Edits to a helical minibinder against the flagellar chaperone FliS

The target was FliS, an export chaperone for bacterial flagellin, from the Terrabacteria group. The site was a mostly helical surface where hydrophobic side chains lay among polar and charged ones. All effects on binding were estimated from modeled structures, and none was tested experimentally.

Target sequence: MNPYLKQYRQTQIDTAPKEQILLMLYDGAVRFLNQAKAGFAEKNIEKIHNNIVKVQNIITEFESTLDMKTGGEFAQNLFALYEYINNQLLLANIKKREECLDEALKHMTELRDTWRQAVKQFKAAGHSLDENDMDHYNSRVSTSEPDDEDNEDDDKMGEYI

Starting binder, 63 residues in three helices: SAREIVIRIIVVVLQGAAGDPNARKELERLMDELEREMKRTGKPEDKKYASYAAAALVNFGLQ

Co-folded model of the target and the binder:
Amino acid sequence: MNPYLKQYRQTQIDTAPKEQILLMLYDGAVRFLNQAKAGFAEKNIEKIHNNIVKVQNIITEFESTLDMKTGGEFAQNLFALYEYINNQLLLANIKKREECLDEALKHMTELRDTWRQAVKQFKAAGHSLDENDMDHYNSRVSTSEPDDEDNEDDDKMGEYI
Amino acid sequence: SAREIVIRIIVVVLQGAAGDPNARKELERLMDELEREMKRTGKPEDKKYASYAAAALVNFGLQ
Repeated sequence: MNPYLKQYRQTQIDTAPKEQILLMLYDGAVRFLNQAKAGFAEKNIEKIHNNIVKVQNIITEFESTLDMKTGGEFAQNLFALYEYINNQLLLANIKKREECLDEALKHMTELRDTWRQAVKQFKAAGHSLDENDMDHYNSRVSTSEPDDEDNEDDDKMGEYI
Repeated sequence: SAREIVIRIIVVVLQGAAGDPNARKELERLMDELEREMKRTGKPEDKKYASYAAAALVNFGLQ
């Protein structure tokens, strides 16, 4: 079983901070996609396949937990995005087309970066008593800060990060 | 921008999950703001950003 997916399911029973677990799932998916991309460079079919399947398992879990009855248009839009990403991954795996993998990686990275920035702002606005888990995962998974774009208001704190 | 509004929506949803009693009212305001911004720009990619808010609503919603 995918270790990130296993931890996500335990959060439904355990008391771990769910927003951090979801971020770890997104980070894990991006990591598997980068491993699949490395597989293309290595011409390693098994590495491509195994890592794409791991991402597809994460996305399928996200789809299965969407509450379409109460989620409305937002849940429908998110489901459509997940279906599109899964389709690109299928094409990347079956036809070995790296551009389809790149498309999936682009969308997954944007989702992960958006979620990471929101979690960072949430912790800064409230308070954070445990800083090592978030900083450690960000250092290991992401090599660049996700919010380098110029979208700050002048009333923001000096650190946009 | 739609992305900035979505980030604020996610933050407010998380604040509501943490017990902020004003989160539901602020969420409603931000959802209206997002709708207006998407109509103003007409950008197809804004639907993508709106769908990112759904991840927060589904997992941490105020329901």

Edited positions refer to the binder. Each variant was made from and compared with the best design so far, called the reference, which was initially the starting binder.

With V to H at position 11, the interaction was predicted to lose much of its strength. In the first helix, V11 had rested against target A118 and F122, whereas the variant could not be placed reliably on the target. A larger, polar ring probably suited this hydrophobic contact poorly.

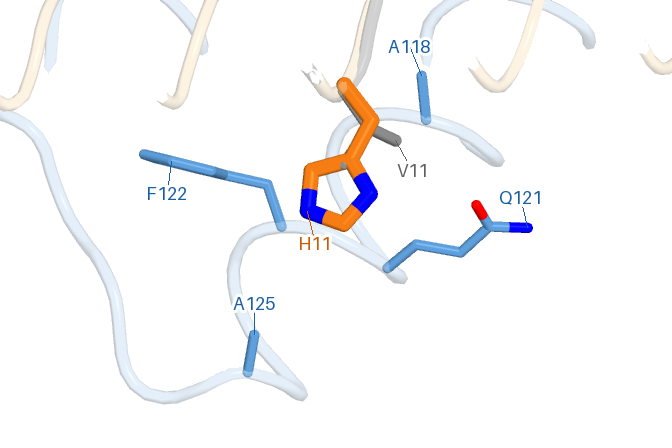
V to H at position 11 near target A118 and F122, with the old side chain gray, the new one orange and target residues blue. Only one of the repeated predictions is pictured each time, with dashes for its possible hydrogen bonds; a bond that most other predictions lack is treated as absent in the text.

E to Y at position 4 together with F to W at position 60 produced much looser predicted binding. Binder E4, in the first helix, had made no lasting contact, and Y4 only grazed target E145 and D147. In the third helix, W60 kept the contacts of F60 with target K18, E19 and W115 and added L22 and L129. The binder shifted, perhaps to accommodate the larger ring, although either edit could have been responsible.

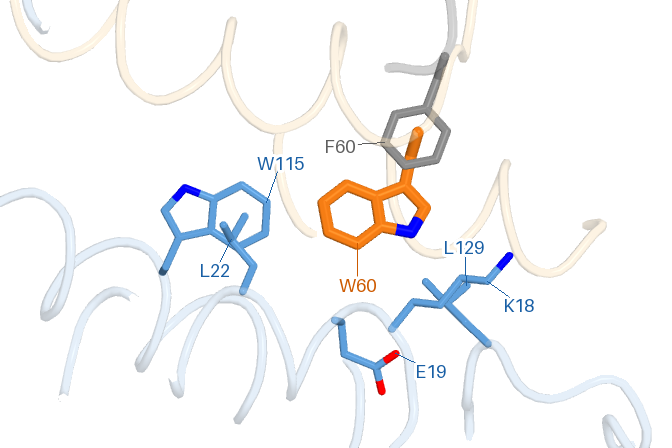
F to W at position 60, with target K18, E19, L22, W115 and L129.

A variant combining M to E at position 31 and A to Y at position 56 was modeled as a far weaker binder. In the second helix, E31 nearly lost the contact M31 had made with target F74. In the third, Y56 stayed against target W115, as A56 had, and hydrogen-bonded to the backbone of L111. That bond may not have offset a charge beside an aromatic ring, or the loss of contacts such as binder V11 with target F122.

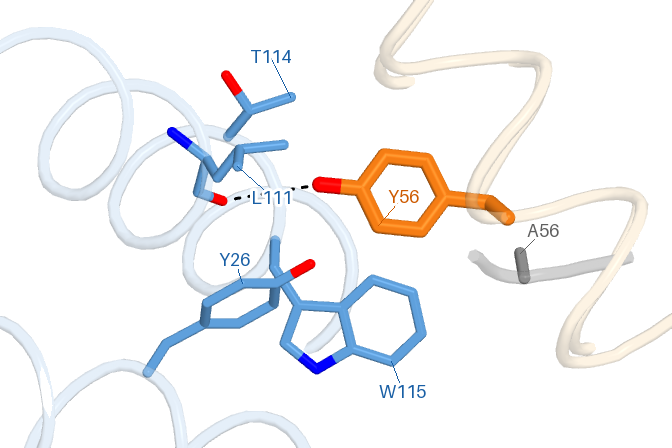
A to Y at position 56, with target Y26, L111, T114 and W115.

With E to D at position 4 and A to G at position 54, the binder was predicted to bind better, and both edits entered the reference. Neither residue at position 4 held a steady contact. In the third helix, A54 had lain against target F74 and L78, which G54 only brushed. The binder moved, and its Y52 gained a hydrogen bond to target E110. Removing a methyl group may have let the helix settle differently, but the edits were not tested separately.

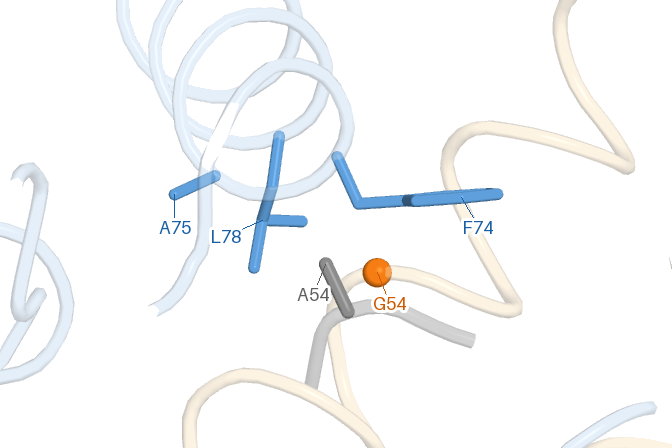
A to G at position 54, with target F74, A75 and L78.

For L to H at position 14 with S to I at position 51, computed binding strength fell far below that of the reference. In the first helix, L14 had contacted target E19 and F122, while S51 in the third had skimmed target N77, L78 and L81. No dependable arrangement emerged for the variant. Lost hydrophobic packing at 14 or added bulk at 51 could have accounted for this.

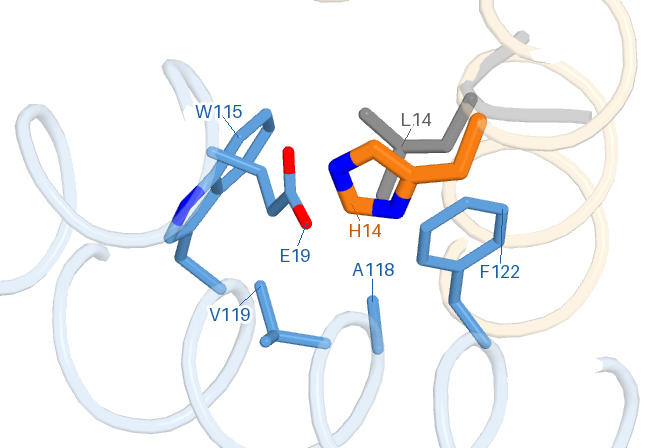
L to H at position 14, laid onto the earlier design's pose, with target E19, W115 and F122.

The binder with A to K at position 55 and L to V at position 57 was predicted to underperform the reference by a wide margin. These third-helix residues had contacted target L78 and F74, respectively, and the variant's placement was uncertain. Lysine brought a long, charged chain to a nonpolar contact, while valine shortened the reach toward F74, so either could have been costly.

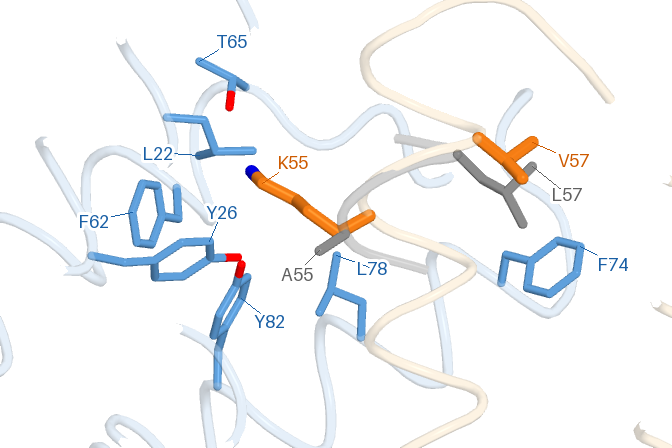
A to K at position 55 and L to V at position 57, with target Y26, F74 and L78.

With I to T at position 10 and A to L at position 56, the modeled interaction lost considerable strength. Binder I10, in the first helix, had met target W115 and A118, and A56 had also met W115. The variant yielded no trustworthy complex. Threonine offered less hydrophobic surface, and leucine, like the earlier tyrosine, may have been too large at 56.

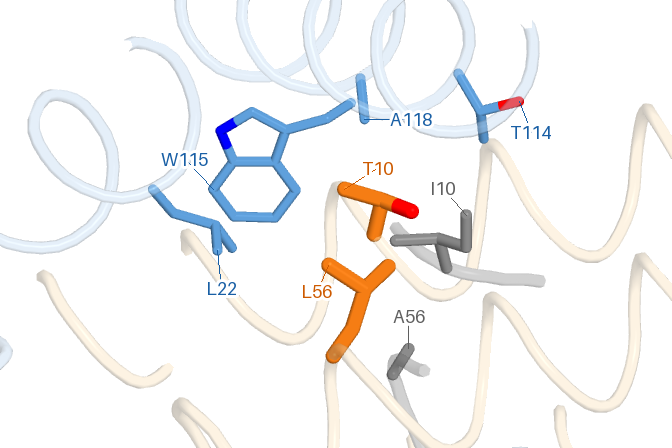
I to T at position 10 and A to L at position 56, with target T114, W115 and A118.

Q to A at position 15 with A to L at position 53 produced tighter predicted binding, and both edits were carried forward. In the first helix, A15 largely gave up the contact of Q15 with target F122. In the third, L53 settled against target F74, which A53 had scarcely reached. Binder A50 gained contact with target N77, and binder S51 hydrogen-bonded to its backbone. Better hydrophobic coverage of F74 and less polar bulk beside F122 were both possible explanations.

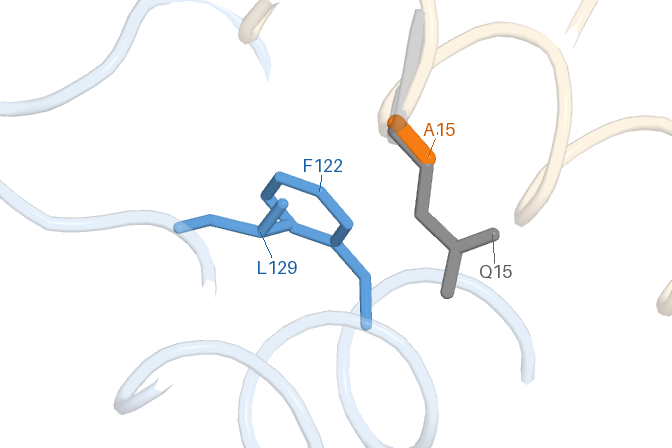
Q to A at position 15, with the old binder laid onto the new pose beside target F122 and L129.

The variant with L to F at position 62 was modeled as neither stronger nor weaker, and the reference was kept. Neither side chain at this loop position engaged the target consistently, which probably explained the lack of effect.

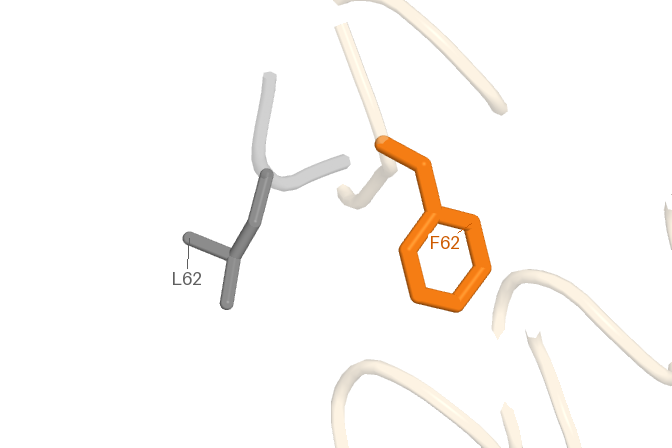
L to F at position 62, with no target residue close enough to be drawn.

With R to K at position 3, the binder was expected to bind worse. Near the start of the first helix, R3 had hydrogen-bonded to target Q117, whereas K3 made only glancing contact with target T114 and Q117. The charge was unchanged, suggesting that arginine's reach and multiple hydrogen-bond donors mattered.

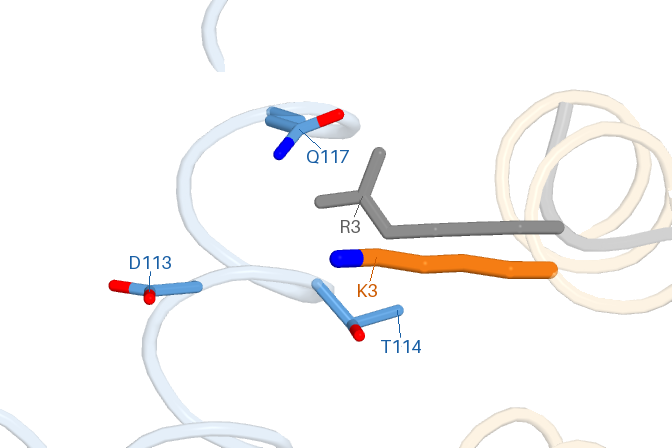
R to K at position 3, with target D113, T114 and Q117.

For L to W at position 53, predicted binding strength was far lower than for the reference. L53 had covered target F74, but W53 lay against target L111, T114 and W115 instead. Binder A50 and S51 also lost contact with target N77 and L81, respectively. The indole appeared too large for the space leucine had filled.

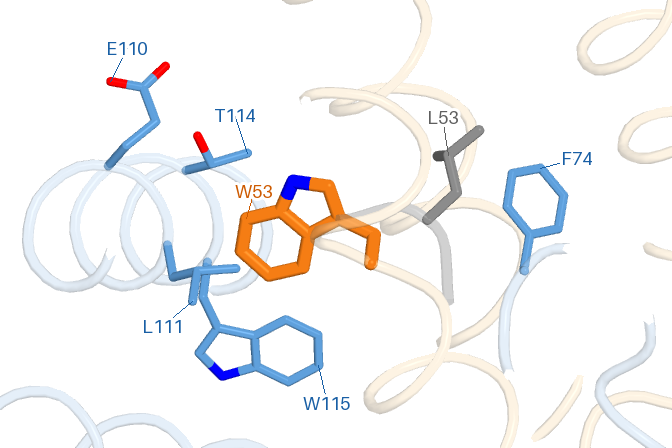
L to W at position 53, with target F74, L111, T114 and W115.

The binder with G to I at position 54 fell far short of the reference in modeled binding. I54 pressed against target F74, which glycine had only brushed. However, the binder shifted and lost contacts with target N77 and L81, including the hydrogen bond from its S51. The branched side chain probably obstructed close approach of the third helix.

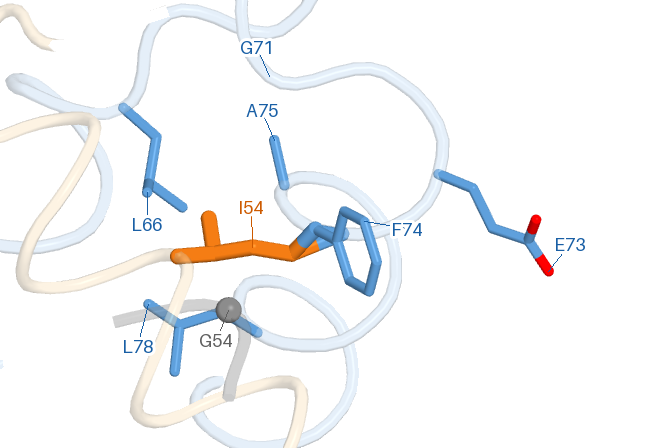
G to I at position 54, with target F74, A75 and L78.

With I to L at position 7 and G to M at position 54, the interaction was predicted to lose much of its strength. In the first helix, I7 had rested on target Q117 and A118, and the variant could not be positioned with confidence. Crowding by methionine would agree with the result for isoleucine at 54, though the altered branching at 7 may have contributed.

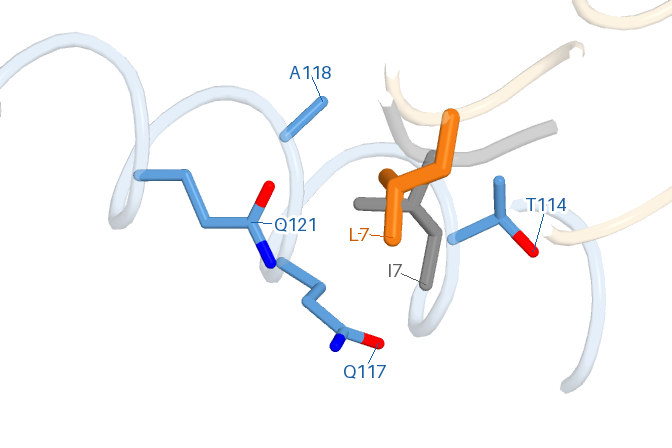
I to L at position 7, with target T114, Q117, A118 and Q121.

A to E at position 15 produced much looser predicted binding. E15 lay against target F122, which alanine had hardly reached, and no other contact changed appreciably. The contacts alone did not explain so large a loss, although a carboxylate against a hydrophobic ring may have been unfavorable.

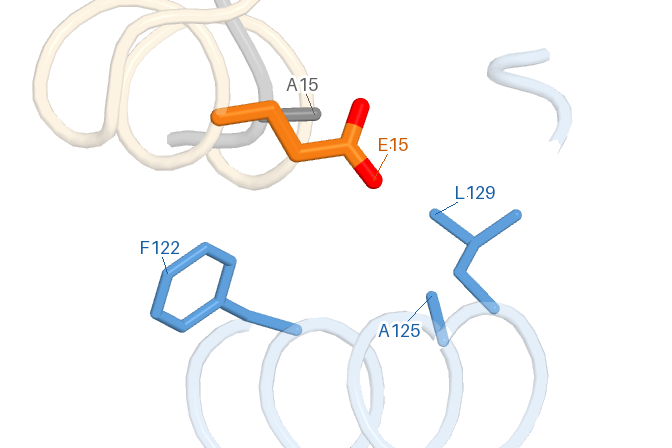
A to E at position 15, with target F122, A125 and L129.

The variant with I to S at position 7 and L to E at position 57 was modeled as a far weaker binder. No reliable complex was obtained. Binder I7 had contacted target Q117 and A118, and binder L57 had contacted target F74. Both edits replaced hydrophobic packing with polar groups, a likely cost that could not be assigned to either alone.

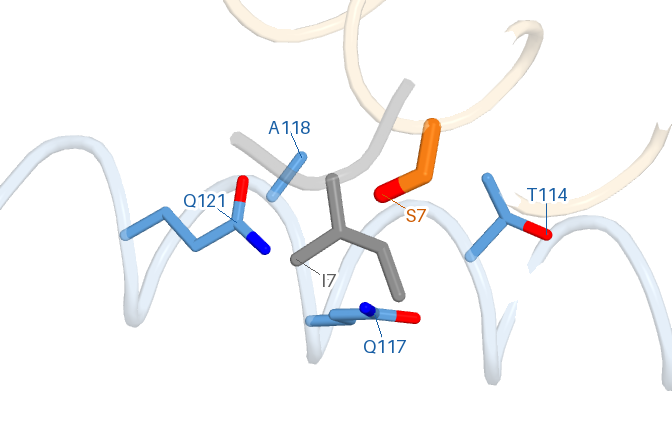
I to S at position 7, with target T114, Q117, A118 and Q121.

With L to V at position 14 and S to L at position 51, the binder was predicted to bind much worse. Its placement was again uncertain. Valine had less reach toward target E19 and F122 than L14. Leucine lacked the hydroxyl of S51, which had contacted target L81 and hydrogen-bonded to the backbone of N77. As in the earlier pairing of these positions, the two effects could not be separated.

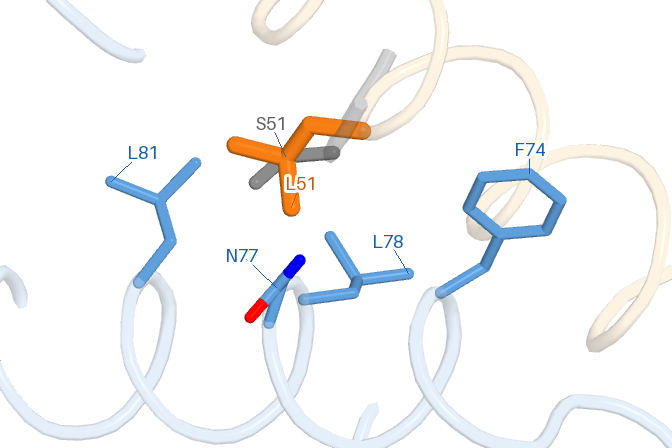
S to L at position 51, with target F74, N77, L78 and L81.

For A to G at position 55 with V to I at position 58, computed binding strength was about level with the reference, which was retained. In the third helix, G55 gave up alanine's contact with target W115 and only skimmed L78. I58 kept valine's contact with target L66 and exchanged A75 for D67 and G71. Binder R3 gained a hydrogen bond to target T114, while binder S51 lost its bond to target N77. Gains and losses may have canceled.

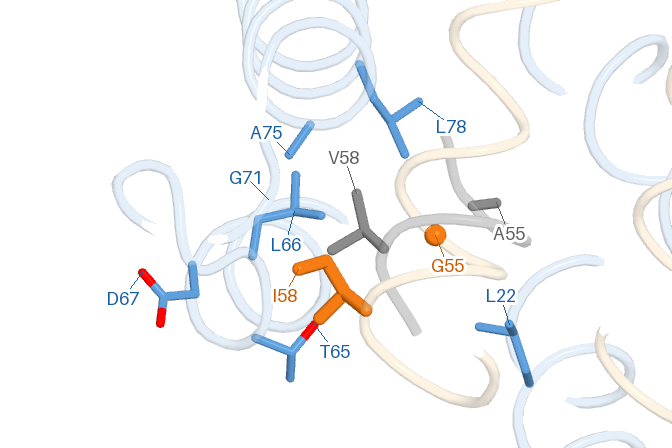
V to I at position 58 and A to G at position 55, with target L66, D67, G71 and L78.

The binder with V to S at position 58 was predicted to outbind the reference and replaced it. Valine had contacted target L66 and A75. Serine kept L66 and hydrogen-bonded to the backbone of target D67, in a loop. The changes at binder R3 and S51 recurred, but these had accompanied no net gain in the preceding variant. The new bond from the serine was therefore the likelier explanation.

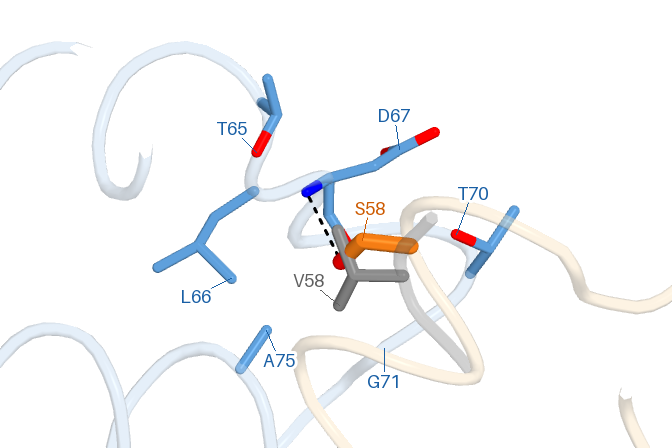
V to S at position 58, with target L66, D67 and A75.

This variant was the best design overall, with a confidently modeled interface and far stronger predicted binding than the start. It carried E to D at position 4, Q to A at 15, A to L at 53, A to G at 54 and V to S at 58.

Final sequence: SARDIVIRIIVVVLAGAAGDPNARKELERLMDELEREMKRTGKPEDKKYASYLGAALSNFGLQ

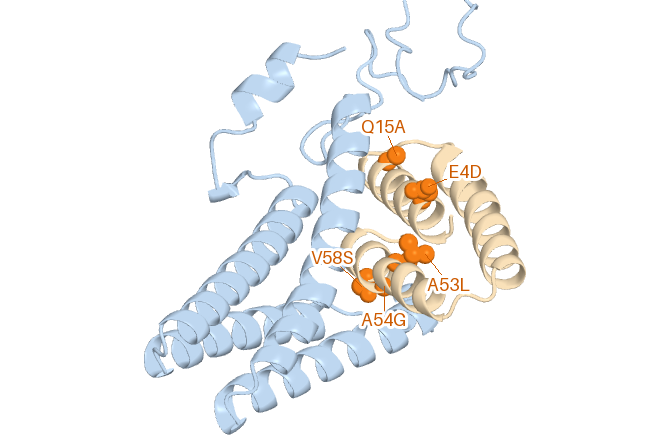
The final complex, with the target pale blue, the binder pale orange and side chains that differ from the start as orange spheres.

The predictions favored hydrophobic coverage of two target patches. Binder I7, I10, V11 and L14 lay along the patch formed by target W115, A118 and F122, with binder A56 and F60 also on W115. Binder M31, L53 and L57 covered target F74. Polar contacts bordered this core: arginine at binder position 3 bonded to target T114, serine at 58 to the backbone of target D67, and binder K48 formed a salt bridge with target E110.

Small residues were favored at binder positions 15 and 54 and, on the evidence of paired edits only, at 51, 55 and 56. The predictions argued against bulk at 54, tryptophan at 53, and polar or charged replacements facing target F74 and F122, even where such edits added contacts.